Target, thioredoxin domain-containing protein 17 from Lymnaeoidea (possibly a single domain): MNMVRTISVHGYEALTKALSGIQGSVYILFSGSQDEYGVSWCPDCVKAEPVINKNLEKAPSDATFIHCHVGDRNYWKKQDNEFRKDPKFLVKCVPTLLKFGSPQRLEEEQLFKDDLIQMMFEED

Starting binder, a nanobody numbered sequentially along its chain, as is the target: QVQLVESGGGLVQAGGSLRLSCAASGFTVSGNDAHWYRQAPGKEREWVAAIFGSGGVTHYADSVKGRFTISRDNAKNTVYLQMNSLKPEDTAVYYCNVLALVEPGIYEAYWGQGTQVTVSS

The site centres on the target's N-terminal strand and a nearby helix. The binder's CDR3 runs along the strand, with backbone hydrogen bonds from Gly105, Tyr107 and Ala109 to target His10, Ser8 and Thr6, respectively. Binder Glu103 and Glu108 form salt bridges with target Lys17 and Arg5, while the framework covers target Met1 and Met3 and reaches target Asn53 and Lys54. All structures and effects on binding described here are computed, not measured.

With Y107F and E108K, the predicted hold on the target loosens greatly, and the mutant cannot be placed with confidence. Binder Tyr107, which lies against target His10, loses its hydroxyl. Lysine at 108 would turn the attraction to target Arg5 into repulsion, a plausible cause, although the two effects are not separated.

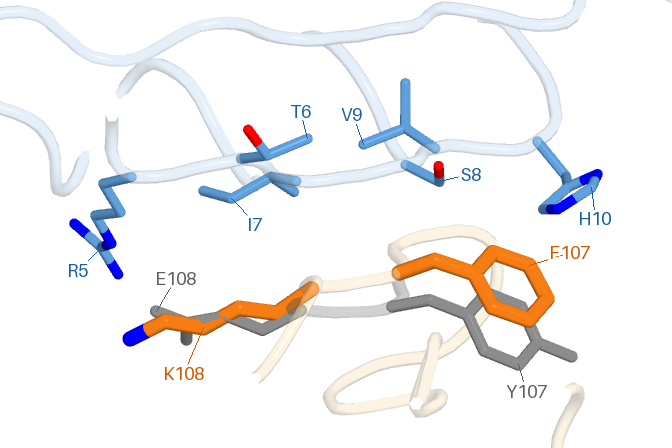
Y107F and E108K on the earlier pose near target Arg5 and His10, with old side chains gray, new ones orange and target residues blue. These views use one predicted model apiece and draw its polar contacts as dashes; only those that persist from model to model count as bonds in the text.

If E108Q and A109T were made, binding would probably be severely compromised. No reliable pose emerges. Glutamine gives up the charge that pairs with target Arg5, and threonine adds a branched side chain where binder Ala109 meets target Thr6. Either could contribute.

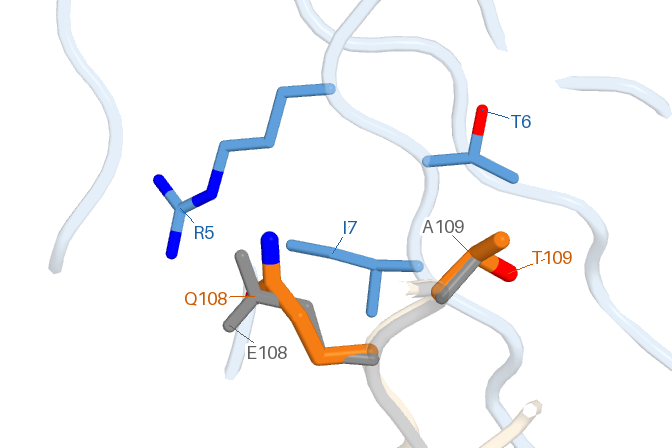
E108Q and A109T on the earlier pose, with target Arg5, Thr6 and Ile7.

The I106K/Y107F mutant will presumably bind much more weakly than the best design so far, and its position is uncertain. Binder Ile106 sits among target Val9, Ala14, Lys17 and Ala18, between strand and helix. A lysine would bring charge into this largely nonpolar patch, close to another lysine, while position 107 again loses its hydroxyl.

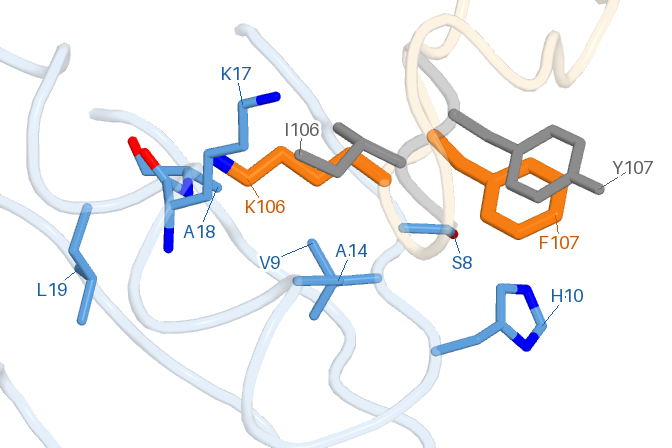
I106K and Y107F on the earlier pose, with target His10, Ala14 and Lys17.

After I106V and Y107M, predicted binding deteriorates. The binder adopts another pose, in which Val106 touches target Pro103, and Met107 contacts target Lys88 and Phe100 and bonds to the backbone of target Gly101. Both replacements are hydrophobic, so the original site may also demand a particular size and shape.

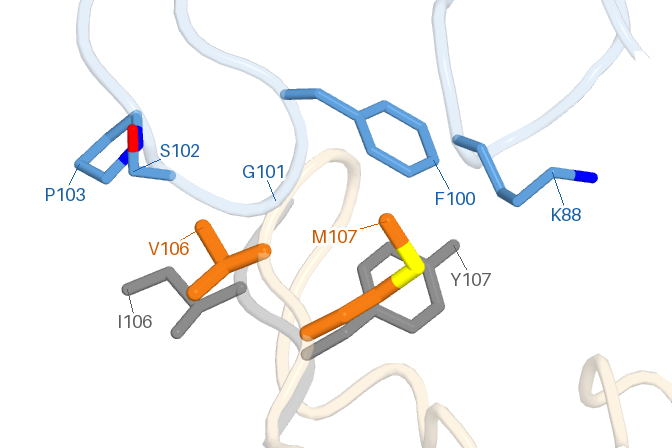
I106V and Y107M near target Lys88, Phe100 and Pro103, with the old binder laid onto the new pose.

It would seem that E103D and A109Y leave predicted affinity far lower, with no well-defined complex. Aspartate keeps the charge of binder Glu103 but may be too short to reach target Lys17. Tyrosine puts a large ring in place of the methyl group beside target Thr6 and may disturb the strand pairing.

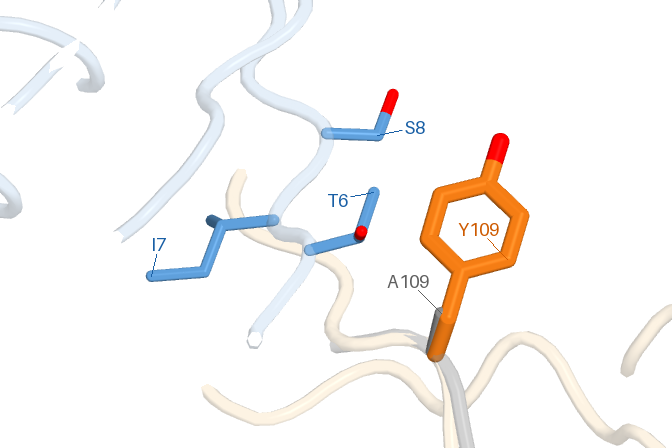
A109Y with target Thr6, Ile7 and Ser8.

With G105P and Y107L, the modelled grip slackens sharply and no dependable pose remains. Proline has no amide hydrogen and restricts the backbone, which could break the bond between binder Gly105 and target His10. Leucine also removes the aromatic ring that rests on that histidine.

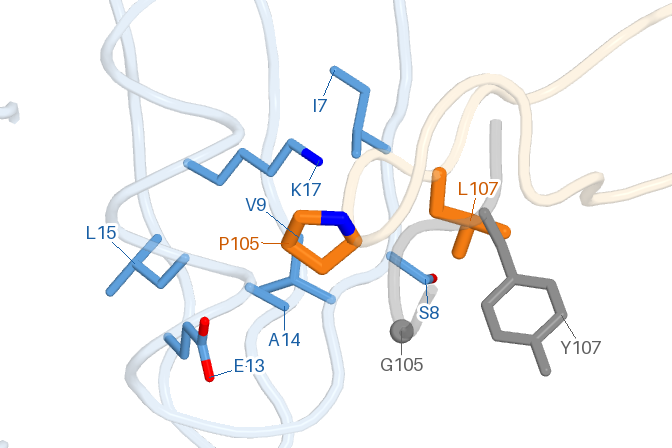
G105P and Y107L on the earlier pose, with target Ser8, Val9 and Ala14.

If I106N and Y107D were introduced, binding would be expected to suffer badly. The mutant finds no clear placement. Two large side chains that cover target Val9, His10 and Ala14 become short and polar, probably burying less surface while costing more to strip of water.

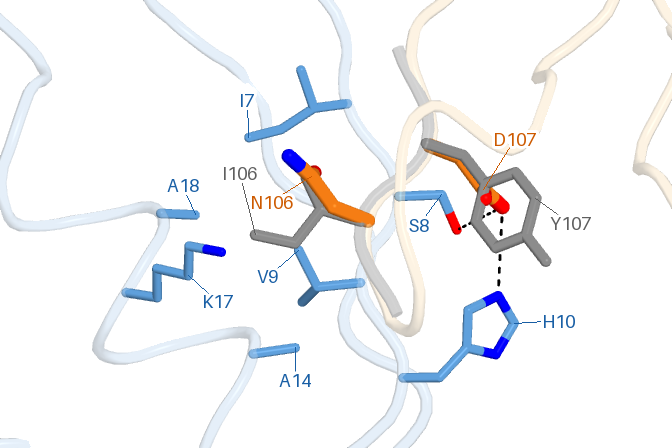
I106N and Y107D with target Val9, His10 and Ala14.

The L99R/E108K mutant is predicted to bind far more weakly than the best design so far, still the starting sequence. Its pose is unresolved. Binder Leu99 has no lasting target contact to lose, but both replacements add positive charge to CDR3, and Lys108 would again face target Arg5.

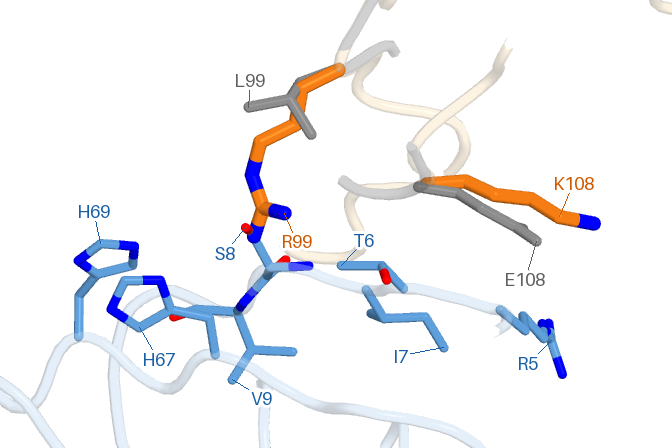
L99R and E108K on the earlier pose, with target Arg5, Ser8 and His67.

After S54T and G55K, computed binding improves, and both replacements are carried forward. Neither original CDR2 residue contacts the target consistently. Binder Thr54 still does not, but Lys55 now grazes the target loop at Glu36 and Tyr37, while binder Glu44 stops packing against target Lys54. Attraction between Lys55 and Glu36 may help, though such light contact does not fully explain the gain.

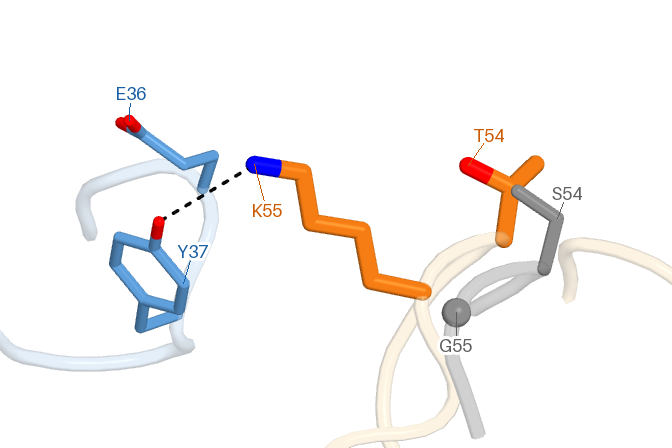
S54T and G55K with target Glu36 and Tyr37.

It would seem that K55S and V57T leave predicted affinity about where it was, and they are not kept. Binder Ser55 hydrogen-bonds to the backbone of target Glu36, Thr57 lies on target Tyr37 as the valine does, and binder Glu44 regains its packing on target Lys54. A positive charge at 55 therefore appears dispensable, perhaps because a hydrogen bond can stand in for it.

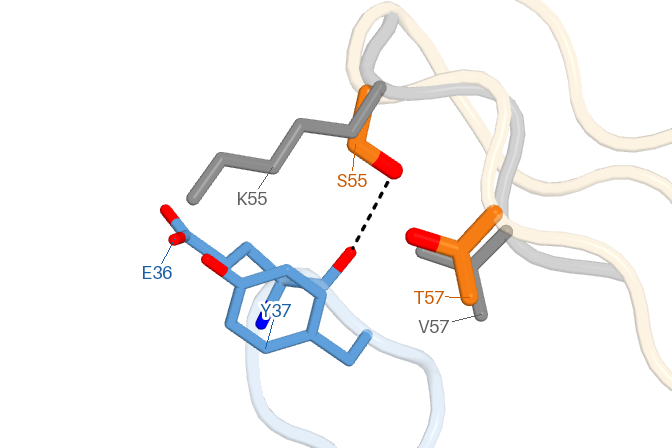
K55S and V57T with target Glu36 and Tyr37.

With P104T and Y107M, the predicted hold loosens greatly. The binder shifts to a different pose, where Thr104 lacks the faint contact of Pro104 with target Ala14. Binder Met107 leaves target Ser8 and His10 to bond with the backbone of target Pro87 and touch target Lys88 and Pro103. Both mutants with Met107 relocate, suggesting that the tyrosine helps fix the binder on the strand.

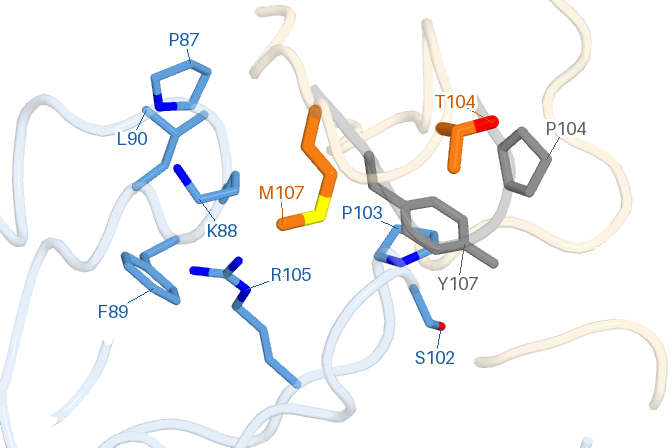
P104T and Y107M near target Pro87, Lys88 and Pro103, with the old binder laid onto the new pose.

If H59M and A109F were made, binding would probably be heavily impaired. The complex cannot be modelled reliably. Methionine cannot reproduce the hydrogen bond from binder His59 to the backbone of target Tyr37, and phenylalanine, like tyrosine earlier, places a rigid ring beside target Thr6.

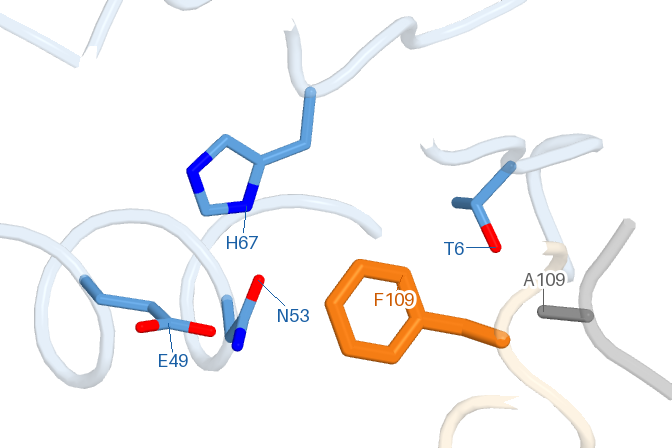
A109F with target Thr6, Glu49, Asn53 and His67.

The V57I/I106K/Y107A mutant will presumably bind far less well than the best design so far, and it has no settled pose. Isoleucine is a modest change for the binder valine on target Tyr37. The likelier causes are in CDR3, where lysine enters the patch around target Val9 and alanine removes the ring covering target His10.

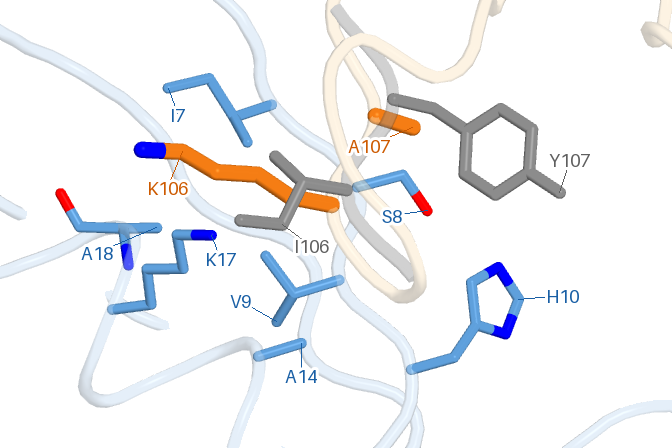
I106K and Y107A on the earlier pose, with target Val9, His10 and Lys17.

After I106G and E108D, modelled binding deteriorates steeply, leaving no trustworthy pose. Glycine would vacate the space between target Val9 and Ala14 and make the loop more flexible. Aspartate retains the negative charge near target Arg5, but with a shorter reach.

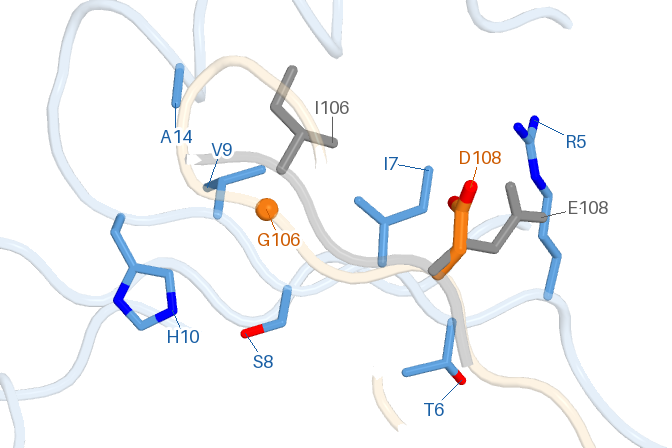
I106G and E108D on the earlier pose, with target Arg5, Val9 and Ala14.

It would seem that F52I and A109R leave predicted affinity higher, and this mutant becomes the best design so far. Binder Phe52 packs against target Gly38, whereas Ile52 only brushes target Glu36, Tyr37 and Gly38. Binder Arg109 preserves both the backbone bond and the packing with target Thr6. Elsewhere, binder Leu99, Glu108 and Glu44 gain packing on target Ser8, Arg5 and Lys54, respectively. Neither replacement can be credited alone, but position 109 evidently has room for a long side chain, perhaps because arginine can bend where a ring cannot.

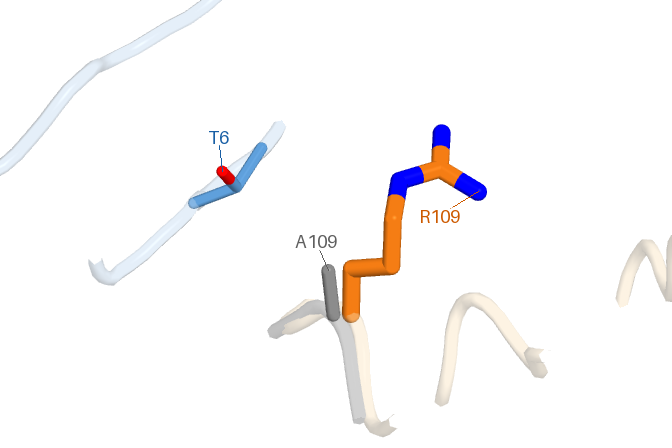
A109R with target Thr6.

With I52R, V57L and E108I, the predicted hold tightens, and all three are carried forward. Binder Arg52 forms a salt bridge with target Glu49, Leu57 maintains the packing on target Tyr37, and binder Thr54 and Lys55 gain backbone bonds to target Glu36. Binder Ile108 only skims target Thr6 and Ile7, giving up the salt bridge to target Arg5.

There are other costs. Binder Lys55 loses a salt bridge it had acquired with target Glu36, and binder His59 loses its bond to target Tyr37. Binder Glu44 no longer packs on target Lys54 and lies near the like-charged target Glu57. The new CDR2 contacts plausibly outweigh these losses. The Arg5 bridge is dispensable here, so its loss alone may not explain the earlier results at 108; isoleucine, which favors strands, may suit the position in another way.

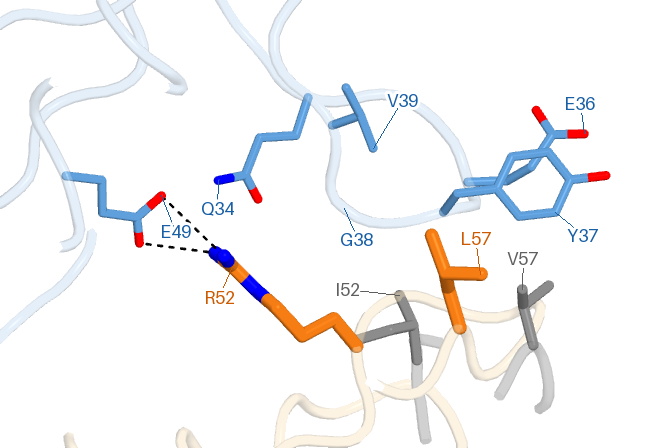
I52R and V57L with target Glu36, Tyr37 and Glu49.

If Y107S, I108R and R109A were made, binding would probably be greatly compromised. No convincing pose is found. Serine removes the ring lying on target Ser8 and His10, and arginine at 108 brings positive charge near target Arg5. Alanine at 109 supports the strand pairing in earlier designs, making it the least likely cause.

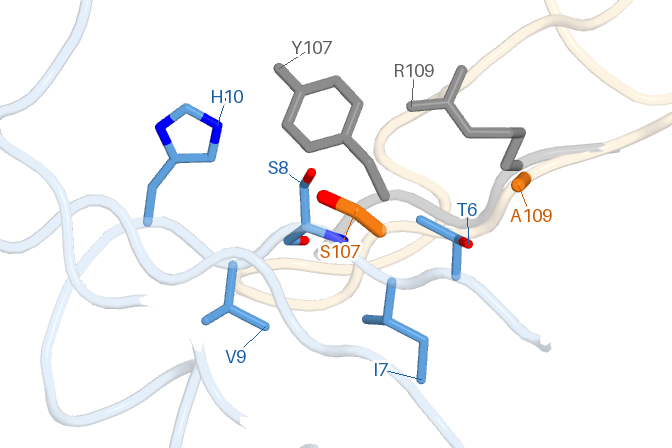
Y107S and R109A on the earlier pose, with target Thr6, Ser8 and His10.

The best design overall carries F52R, S54T, G55K, V57L, E108I and A109R. It has a confidently modelled interface and is predicted to bind far better than the starting nanobody.

Final sequence: QVQLVESGGGLVQAGGSLRLSCAASGFTVSGNDAHWYRQAPGKEREWVAAIRGTKGLTHYADSVKGRFTISRDNAKNTVYLQMNSLKPEDTAVYYCNVLALVEPGIYIRYWGQGTQVTVSS

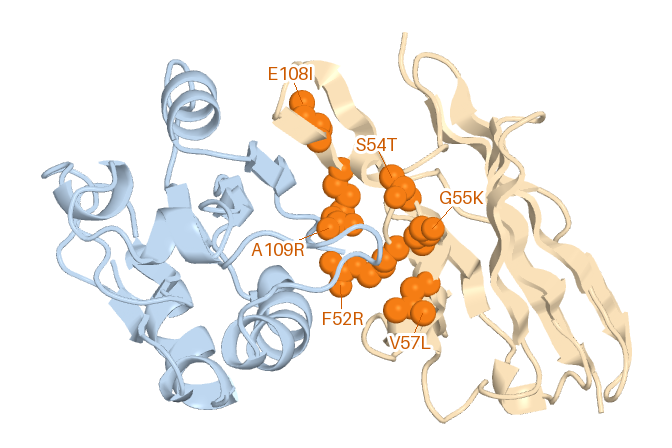
The final complex, with the target pale blue, the binder pale orange and side chains that differ from the start as orange spheres.

For this target, the predictions favor a CDR3 that pairs through its backbone at 105, 107 and 109 with target His10, Ser8 and Thr6. They favor glycine at 105, isoleucine at 106 to fill the nonpolar patch, tyrosine at 107 over target His10, and glutamate at 103 to reach target Lys17. Position 108 accepts glutamate or isoleucine, and 109 alanine or arginine. In CDR2, the favored arrangement has arginine at 52 facing target Glu49, backbone bonds from 54 and 55 to target Glu36, and a medium-sized, uncharged side chain at 57 on target Tyr37. Framework Gln39, Arg45, Tyr95 and Trp111 complete the interface over target Met1 and Met3.

The predictions argue against replacing binder Ile106 or Tyr107, and against proline at 105, positive charge at 108 or an aromatic ring at 109. Because every mutant combines replacements, each of these preferences remains an inference.